Learning a SET domain surface one mutation at a time: a minibinder worked example

The target is a SET domain-containing protein from the sea bass Dicentrarchus labrax, and the sequence below may be just one domain of it. SET domains are best known as the catalytic fold of many lysine methyltransferases. The binder is a 65-residue helical minibinder. Nothing here has been measured in a lab: the poses are computed, and each effect is called from how a structure prediction model scores the interface.

Target sequence: MPPRVSPLKDALQHLHSKTDKTSKLEVKYINAVKGRGIFALSSFSKGDFVLEYRGDMIDNAESQRRRRIYHPSCVAFMFSFKWRGRTWCIDASQEDGSFGRLVNDEHIRPNCRMKRIDVDRKPHLCLFALNDIQHGEEITYDYGGEDCPWRMQMTMNAADVIIPVDSSHPADLLETRMDETAQDTNQQ

Starting binder: MDIWDRLSPRQRDAVLRILERLEEEYGGELSNPGGALRRLARDEELFDRFIRRYGPDDPAFADYQ

Folding the sequences together gives this model.
Amino acid sequence: MPPRVSPLKDALQHLHSKTDKTSKLEVKYINAVKGRGIFALSSFSKGDFVLEYRGDMIDNAESQRRRRIYHPSCVAFMFSFKWRGRTWCIDASQEDGSFGRLVNDEHIRPNCRMKRIDVDRKPHLCLFALNDIQHGEEITYDYGGEDCPWRMQMTMNAADVIIPVDSSHPADLLETRMDETAQDTNQQ
Amino acid sequence: MDIWDRLSPRQRDAVLRILERLEEEYGGELSNPGGALRRLARDEELFDRFIRRYGPDDPAFADYQ
């Protein structure tokens, strides 16, 4: 049996070769709303490296210039991140055959997490499994940042089965009752 | 076809300004506001809620209903 490769070592091999796991992942059309997605052809274990989000790394000023030129269908491939106290972007709007740009957003139960991995003093955005992933599951991660208002807006609109949180003017309503408060801390 | 294609250039610019401000104020370590923009462009109900919440004072949307 070949020795098991650690998640980090596995990631480094793919980062250096600029390759995807074409024997473990496939591109599939889902529907008109989501377009394409990435699906598991074999299992992944929790913590495994899945893929890199490859694209053109640009600074924030250039990303803002491109957003004014691009159609929203292209802007959707621009992923921002903080690195060394500045905002940067990976622009994956050009189809390059890589899989990362095709992974869809999932806010409620994603099976992967995007992480920044610094290799040779360069940042890379990589997906790692949050839990075991079975054959046939769609690879997903949460696109949003912390406390993003557009995330809450979209969740409330997309989640008719989830009670929307009203804008909470009284910050006190999120009090968990430890006193008697029947305080409506779950107003959030 | 979608809402974005029906917006004026002034309205498009306003949407982008609003998203930039929200990203600056609320963005975390990693974010894809372009994914939000794509969804806004494709979902009129979501777009309406977005504008009513974040854009009601922008001149580009002064008469927006």
């Amino acid at each position: 049996m070949p020795p098991r490769v650690s998640p980090l070592k596995d990631a480094l091999q793919h980062l250096h070769s600029k390759t995807d796991k074409t024997s473990k992942l496939e591109v599939k059309y889902i529907n008109a709303v989501k377009g394409r997605g990435i699906f598991a052809l074999s299992s992944f274990s929790k913590g495994d490296f899945v893929l890199e989000y490859r694209g053109d790394m640009i600074d924030n000023a250039e990303s803002q210039r491109r957003r004014r030129i691009y159609h929203p269908s292209c802007v959707a491939f621009m992923f921002s991140f903080k690195w060394r106290g500045r905002t940067w972007c990976i622009d994956a709007s050009q189809e390059d055959g890589s899989f990362g740009r095709l992974v869809n957003d999932e806010h409620i139960r994603p099976n992967c997490r995007m992480k920044r991995i610094d290799v040779d003093r360069k940042p890379h955005l990589c997906l790692f499994a949050l839990n075991d992933i079975q054959h046939g599951e769609e690879i997903t991660y949460d696109y949003g940042g912390e406390d993003c208002p557009w995330r809450m807006q979209m969740t409330m609109n997309a989640a008719d089965v989830i009670i929307p949180v009203d804008s909470s003017h009284p910050a006190d309503l999120l009090e968990t009752r430890m006193d008697e408060t029947a305080q409506d801390t779950n107003q959030q | 076809m979608d809402i974005w294609d029906r917006l004026s250039p002034r309205q498009r610019d306003a949407v982008l300004r609003i998203l930039e401000r929200l990203e600056e104020e609320y963005g975390g370590e990693l974010s894809n506001p372009g994914g939000a923009l794509r969804r806004l462009a494709r979902d009129e109900e979501l777009f309406d809620r977005f504008i009513r919440r974040y854009g009601p004072d922008d001149p580009a949307f002064a008469d927006y209903q």

The site on the target is mixed. It has a greasy strand patch (Phe79, Phe81, Met114, Leu125), a basic stretch (Arg67, Arg68, Lys82), a small nonpolar area around Pro72, Val75 and Ala76, and a rim formed by Pro149, Trp150 and Met154. In the starting pose, the binder's first helix faces the arginines and Trp150. Its loop from Glu29 to Asn32 runs along the strands, with Leu30 in the greasy patch, and its second helix covers Pro72 and Met154. This design is the first template, and each candidate below is compared with whichever template is current.

The first candidate carries Arg42→Met + Tyr54→Leu. Binder Arg42, at the end of helix 2, only grazes the target's Val33, while Tyr54 in helix 3 lightly meets Pro149 and Gln153. Predicted affinity versus the template: much lower. The model gives no trustworthy pose for the variant, so the new contacts can't be read. One possible factor is that Leu54 lacks the aromatic ring and hydroxyl of tyrosine, but the two mutations aren't separated. The template stays.

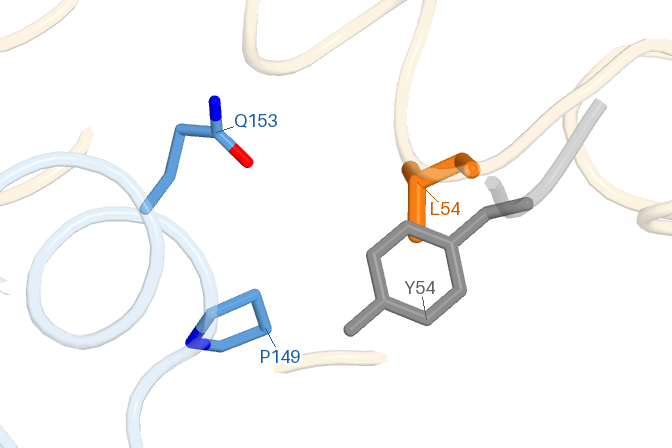
Tyr54→Leu on the binder, old side chain in gray and new one in orange, with target residues Pro149 and Gln153 in blue. Throughout, dashed lines are the polar contacts of just the one model drawn; the text follows the consensus of the predictions, so the two can differ.

Next is Tyr26→Met + Arg49→His. Tyr26, near the end of helix 1, lies against the target's Pro149, and Arg49 in helix 3 uses its backbone to hydrogen-bond with Gln153. With both changes, the binder is predicted to bind the target less readily. Again there is no reliable pose to inspect. Methionine is nonpolar but not aromatic, which may suit the proline less well, though His49 could equally be involved. The template is unchanged.

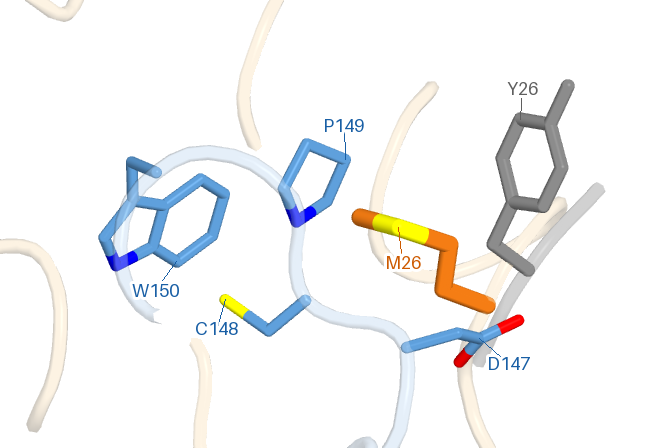
Tyr26→Met on the binder, shown with target residues Asp147, Cys148, Pro149 and Trp150.

Another candidate has Arg39→Tyr + Pro56→Ala. Arg39 is in helix 2 and rests on the target's Met154, whereas Pro56, in a loop, has no lasting contact. Engineered into the template, the pair is predicted to loosen binding. The model is unsure where the variant sits, so any reason is tentative: tyrosine gives up arginine's positive charge, and that may matter here. The template is kept.

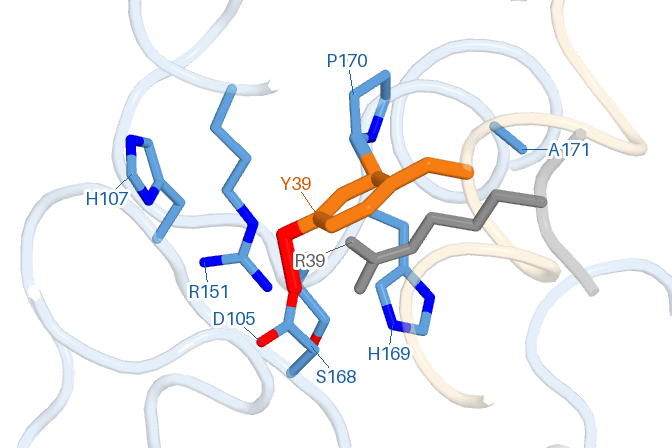
Arg39→Tyr on the binder, shown with target residues Asp105, His107, Arg151, Ser168, His169, Pro170 and Ala171.

A four-part candidate follows: Leu16→Asp + Glu20→Tyr + Leu30→Thr + Ser31→Ile. In helix 1, Leu16 covers Arg68 and Glu20 covers Gln64. In the loop, Leu30 sits among Phe79, Phe81, Met114 and Leu125, and Ser31 pairs backbone to backbone with Ser80. The computed annotation is strongly affinity-reducing. No dependable pose comes out. The likeliest problem is a small, polar threonine facing a greasy patch, but four changes at once can't be ranked. The template remains in place.

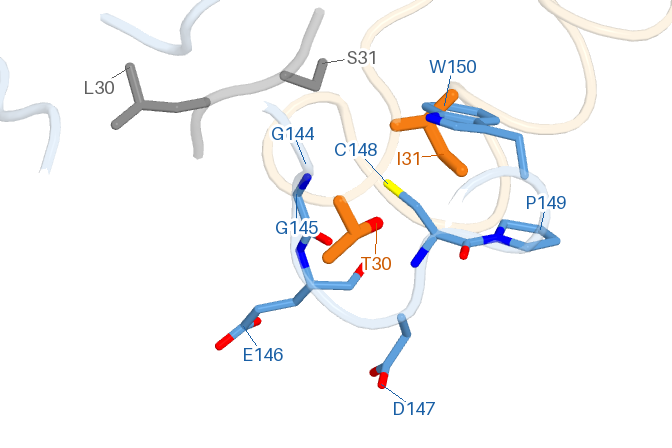
Leu30→Thr and Ser31→Ile on the binder, with the variant laid onto the earlier design's pose, near target residues Gly144, Gly145, Glu146, Asp147, Cys148, Pro149 and Trp150.

Then comes Glu23→Leu + Glu29→Asp + Arg49→Tyr + Phe50→Leu. Glu23, in helix 1, forms a salt bridge with the target's Arg67 and a hydrogen bond with Ser80. Glu29, in the loop, pairs with Lys82 through the backbone and also lies against it. Arg49 has its backbone hydrogen bond to Gln153, and Phe50 brushes the same residue. The thing to know about this set is that it is predicted to weaken the interaction badly. The variant's contacts can't be trusted. Leu23 has no charge to offer Arg67, which is a plausible part of the loss but not an isolated one. The template holds.

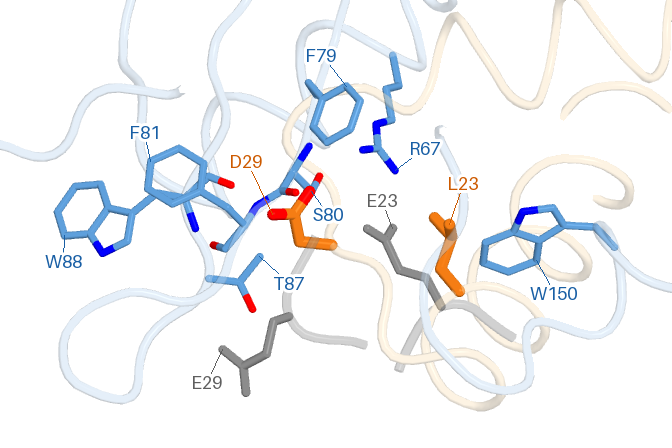
Glu29→Asp and Glu23→Leu on the binder, with the variant laid onto the earlier design's pose, near target residues Arg67, Phe79, Ser80, Phe81, Thr87, Trp88 and Trp150.

The next candidate has a single mutation, Arg38→Leu. Arg38 is in helix 2, and its contact is with the target's Ala76. Predicted affinity versus the template: much higher. Leu38 now reaches Pro72 and Ser73 as well as Ala76, the pose shifts, and binder Asp2 gains a hydrogen bond to His71. A nonpolar side chain probably suits this mostly nonpolar spot better than a charged one. This candidate becomes the template.

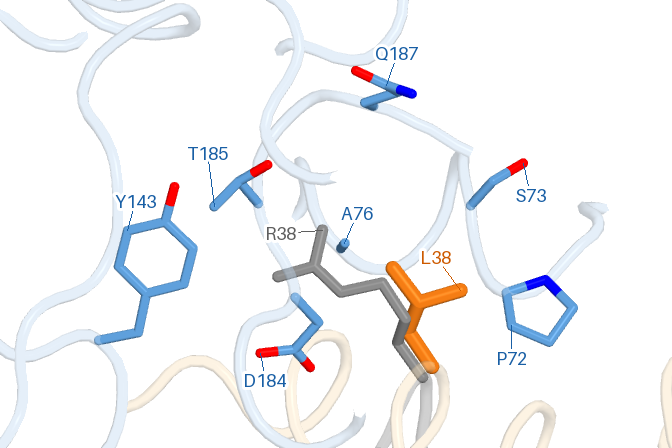
Arg38→Leu on the binder, shown with target residues Pro72, Ser73, Ala76, Tyr143, Asp184, Thr185 and Gln187.

Trp4→Ile is also made alone. Trp4 lies in the loop before helix 1, against the target's Pro72. With isoleucine, the binder is predicted to bind the target far less readily. Ile4 still touches Pro72, but the pose moves. Asp2 loses its bond to His71, Asp13 its salt bridge with Arg68, and Leu16 its contact with Arg67. New contacts from Arg12 to Pro72, and from Leu19 and Phe50 to Trp150, don't make up for this. Isoleucine is smaller and not aromatic, so it may anchor this end less firmly. The template is retained.

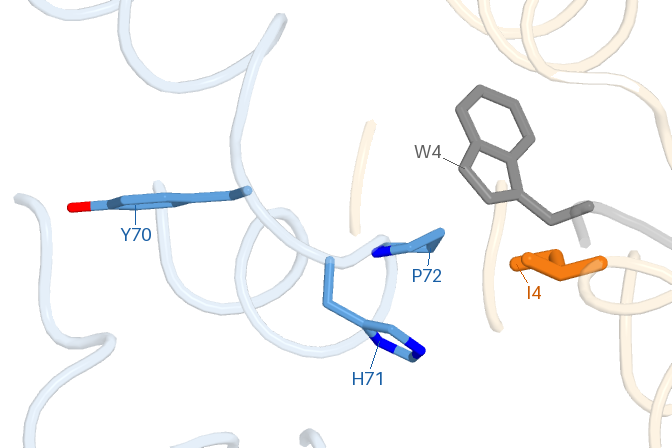
Trp4→Ile on the binder, shown with target residues Tyr70, His71 and Pro72.

Leu16→Ile + Arg53→Glu comes next. In the current template Leu16 covers both Arg67 and Arg68, and Arg53 in helix 3 just reaches Gln153. Engineered into the template, the pair is predicted to leave binding about the same. Both positions keep their contacts. Elsewhere, Glu20 gains salt bridges with Arg67 and Arg68 and Leu19 meets Trp150, while Asp2 loses His71, Pro33 loses Trp150 and Tyr54 loses Gln153. Leucine and isoleucine are alike in size and greasiness, which fits a small net effect. The template does not change.

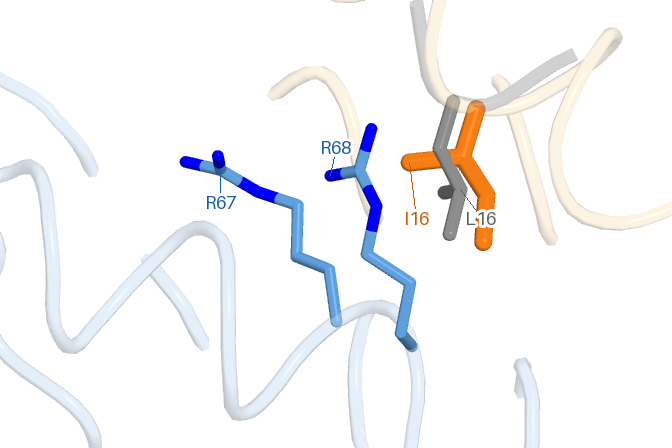
Leu16→Ile on the binder, shown with target residues Arg67 and Arg68.

Now Asp5→Asn + Arg39→Met + Arg42→Gly + Arg49→Ala. Asp5, in the first loop, skims His71. Arg39 forms a salt bridge with Asp105 and rests on Met154, though it also sits near the like-charged Arg151. Arg42 grazes Gln187, and Arg49 lightly meets Gln153 and Met154. The computed annotation is strongly affinity-reducing. There is no confident model to read. Met39 can't keep a salt bridge with Asp105, which may contribute, but the other three changes cloud the picture. The template stands.

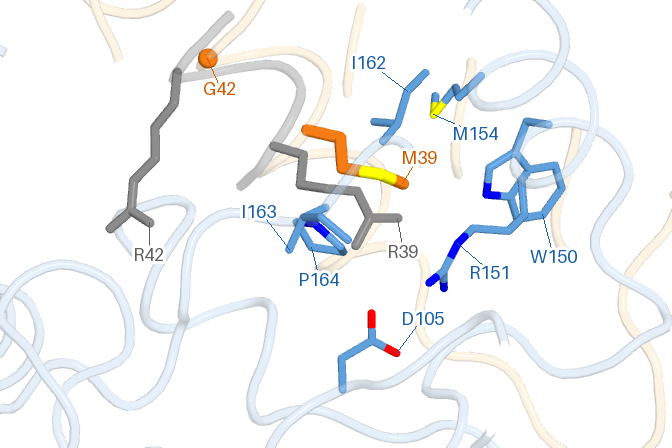
Arg39→Met and Arg42→Gly on the binder, shown with target residues Asp105, Trp150, Arg151, Met154, Ile162, Ile163 and Pro164.

Leu16→Ile returns in the next candidate, this time as Leu16→Ile + Leu30→Phe. Leu16 covers Arg67 and Arg68, and Leu30 fills the patch of Phe79, Phe81, Met114 and Leu125. The thing to know about this pair is that it is predicted to strengthen the interaction. Ile16 keeps both arginines, and Phe30 keeps the whole patch while adding Lys115 and Arg116. Glu20 gains salt bridges with Arg67 and Arg68, and Leu19 meets Trp150, while Asp2 loses His71 and Glu29 loses its side-chain contact with Lys82. The larger aromatic side chain probably fills the greasy patch better, though neither mutation is tested alone. This candidate is the new template.

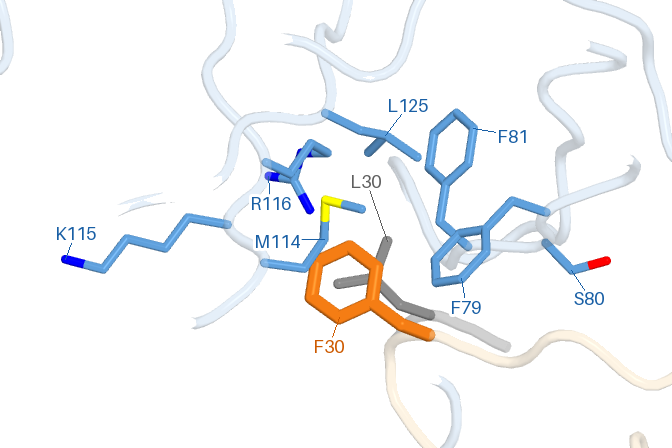
Leu30→Phe on the binder, shown with target residues Phe79, Ser80, Phe81, Met114, Lys115, Arg116 and Leu125.

Position 30 changes again in Phe30→Asn + Asp43→Ser. Phe30 has the wide set of contacts just described, and Asp43, in the loop after helix 2, has no steady partner. Predicted affinity versus the template: much lower. Asn30 holds on to Phe79 and Phe81 only, and Glu29 loses a salt bridge with Arg116, while Tyr26 picks up Cys148. A small polar side chain is likely a poor match for a greasy patch. The template is not replaced.

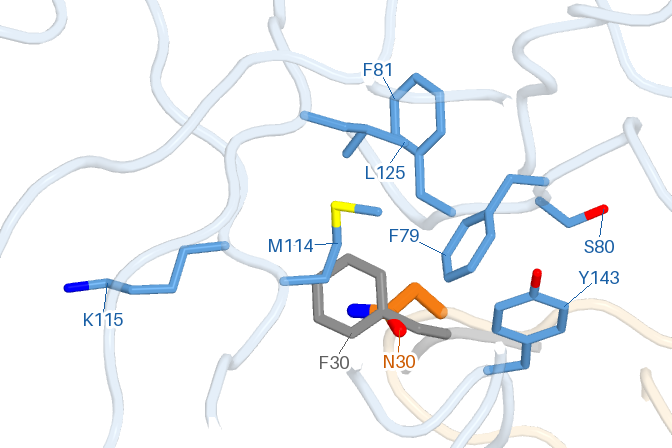
Phe30→Asn on the binder, shown with target residues Phe79, Ser80, Phe81, Met114, Leu125 and Tyr143.

Glu20→Lys + Gly34→Asn is next. Glu20 lies over Gln64 and forms salt bridges with Arg67 and Arg68. Gly34, at the start of helix 2, comes close to Pro72, Val75 and Ala76. With these two, the binder is predicted to bind the target far less readily. The variant's pose is too uncertain to interpret. Lys20 would put a positive charge in front of two arginines, a likely source of repulsion, although Asn34 may add to the harm. The template carries on.

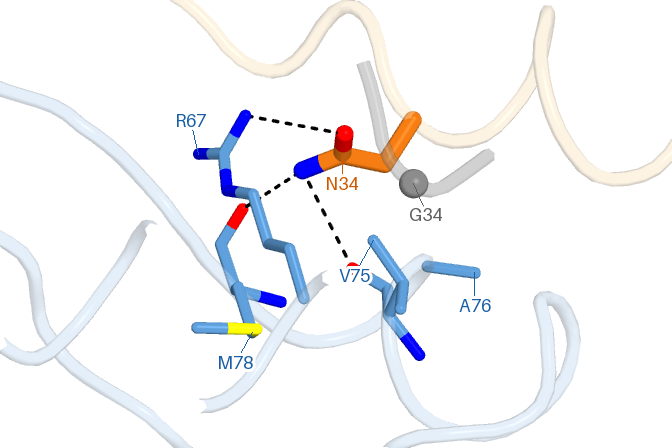
Gly34→Asn on the binder, shown with target residues Arg67, Val75, Ala76 and Met78.

The next pair is Leu38→Ile + Leu46→Trp. Leu38 touches Pro72 and Ser73, and Leu46, in helix 3, has no steady contact in this template. Engineered into the template, the pair is predicted to loosen binding greatly. Yet Ile38 touches Pro72, Ser73 and Ala76, Trp46 lands on Met152 and Pro164, Asn32 pairs with Tyr143 through the backbone, and Tyr54 meets Pro149. The listed contacts therefore don't explain the drop. The template is still the one with Phe30.

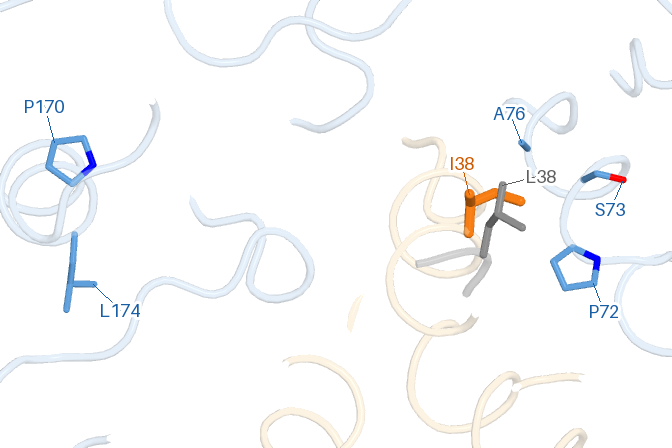
Leu38→Ile on the binder, shown with target residues Pro72, Ser73, Ala76, Pro170 and Leu174.

Arg53→Asp is a lone mutation in helix 3, at a residue with no steady contact in the template. Its computed annotation is affinity-reducing. Asp53 has no steady contact either. The pose shifts, Tyr26 gains Cys148, and binder Asp5 ends up near the target's Asp179, a pairing of like charges. That may cost something, but the contacts give no clear reason. The template is unaltered.

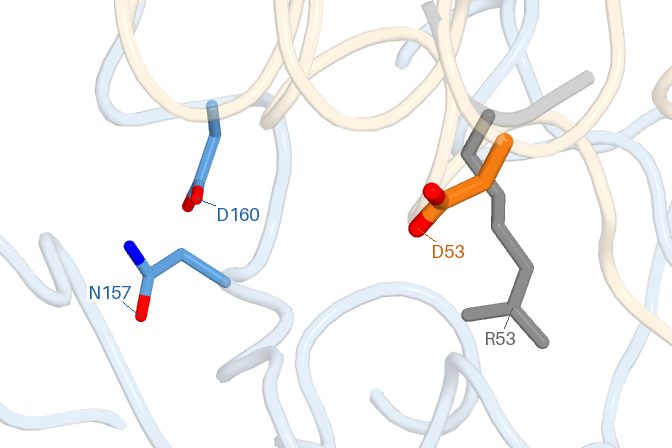
Arg53→Asp on the binder, shown with target residues Asn157 and Asp160.

Four mutations come together in Gly28→Pro + Pro33→Ile + Gly35→Ala + Arg39→Lys. Gly28, in the loop, skims Lys82. In helix 2, Pro33 lightly meets Arg67 and Trp150, Gly35 grazes Ala76, and Arg39 has no lasting contact in this template. The thing to know about this set is that it is predicted to strengthen the interaction. Ile33 now sits firmly on Arg67 and Trp150, Ala35 reaches Tyr143, Lys39 comes near Asp105 and Met154, and Phe50 gains Met154. Pro28 still only skims Lys82, Glu29 loses its salt bridge with Arg116, and Ala36 loses Trp150. Added nonpolar surface at 33 and 35 is the likely help, but the credit can't be divided. This candidate takes over as the template.

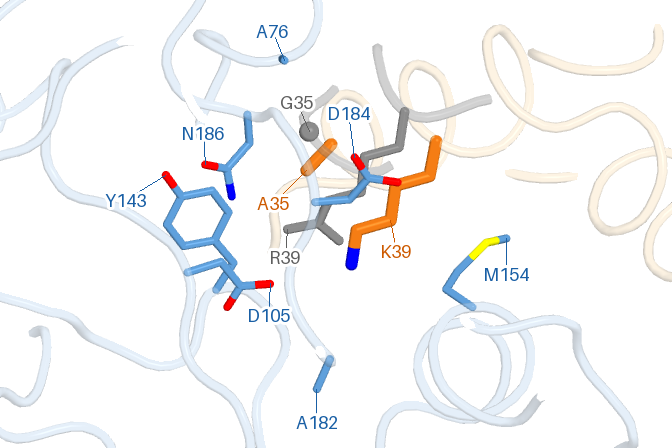
Arg39→Lys and Gly35→Ala on the binder, shown with target residues Ala76, Asp105, Tyr143, Met154, Ala182, Asp184 and Asn186.

Built on that is Leu22→Met + Glu23→Lys + Lys39→Phe + Phe50→Met. Leu22 and Glu23, in helix 1, both lie against Trp150. Lys39 hovers near Asp105 and Met154, and Phe50 covers Met154. Predicted affinity versus the template: much lower. The model offers no pose worth reading. Two of the changes alter charge, with Lys23 placing a positive one in a region that holds Arg67, and this may hurt, but nothing isolates it. The template remains.

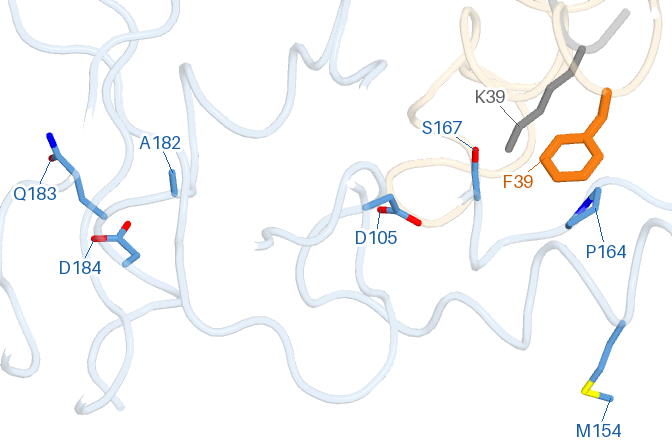
Lys39→Phe on the binder, shown with target residues Asp105, Met154, Pro164, Ser167, Ala182, Gln183 and Asp184.

Another four-part candidate is Glu20→Arg + Glu23→Ala + Tyr26→Trp + Leu46→Val. Glu20 has its salt bridges with Arg67 and Arg68, and Glu23 lies on Trp150. The Tyr26 side chain hydrogen-bonds to the backbone of Asp147 and Cys148 and also touches Pro149 and Trp150. Leu46 covers Met154. With all four, the binder is predicted to bind the target far less readily. No confident pose emerges. Arg20 would face two arginines with the same charge, a probable penalty, with the other three changes unresolved. The template is kept.

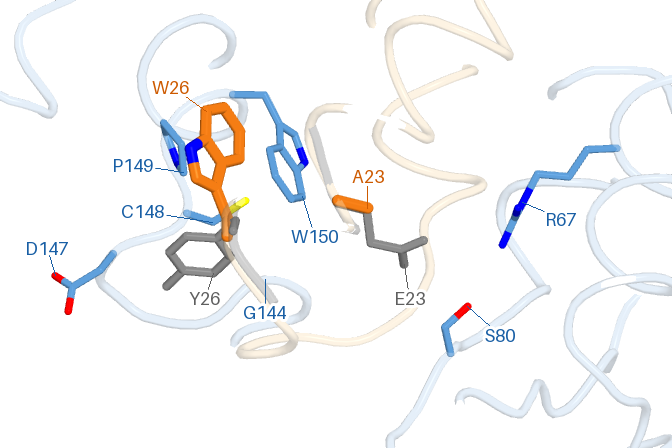
Tyr26→Trp and Glu23→Ala on the binder, with the variant laid onto the earlier design's pose, near target residues Arg67, Ser80, Gly144, Asp147, Cys148, Pro149 and Trp150.

The overall best is therefore the candidate that added Gly28→Pro + Pro33→Ile + Gly35→Ala + Arg39→Lys, on top of Arg38→Leu and Leu16→Ile + Leu30→Phe. It is predicted to bind far better than the starting design, with a confident modelled interface. Whether it binds in reality is unknown.

Best design: MDIWDRLSPRQRDAVIRILERLEEEYGPEFSNIGAALLKLARDEELFDRFIRRYGPDDPAFADYQ

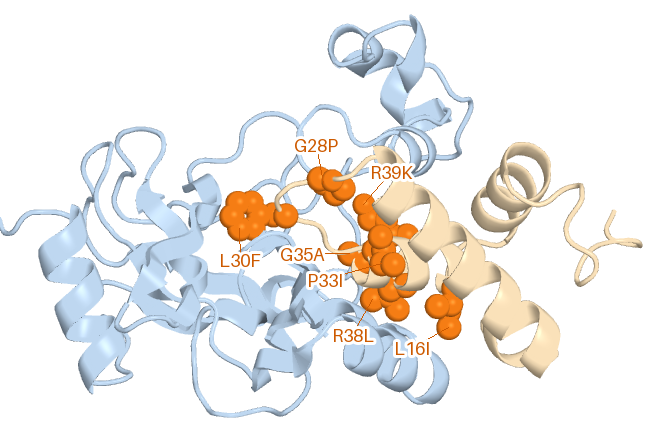
The whole complex, with the target in pale blue, the binder in pale orange, and the side chains that differ from the start as orange spheres.

So what does this target want from a binder, as far as the predictions go? They favor a large nonpolar side chain at position 30, ideally phenylalanine, to fill the patch of Phe79, Phe81, Met114 and Leu125; both candidates with a small polar residue there fare much worse, though each has other changes too. They favor a nonpolar residue at 38 against Pro72, Ser73 and Ala76. Leucine over arginine is the cleanest gain here because it is tested alone, while isoleucine is unresolved. They also favor tryptophan at 4, again from a mutation made alone.

Across from Arg67 and Arg68, the predictions favor glutamate at 20, and every replacement tried (tyrosine, lysine, arginine) sits in a losing group. A greasy residue at 16 works as leucine or isoleucine. Near Trp150 and the Asp147 to Pro149 stretch, keeping Glu23 and Tyr26 looks prudent, and isoleucine at 33 appears in a winning group. At 39, lysine is in a winner, while tyrosine, methionine and phenylalanine are all in losers, which hints at a positive charge near Asp105. In helix 3, Leu46 and Phe50 look worth keeping over Met154. Aspartate at 53 is best avoided, even though the contacts don't say why.

The things to avoid, then, are small polar residues in the greasy patch, positive charge facing the two arginines, and trimming the tryptophan at 4. Where mutations were only tried together, treat the lesson as a lead to test one change at a time.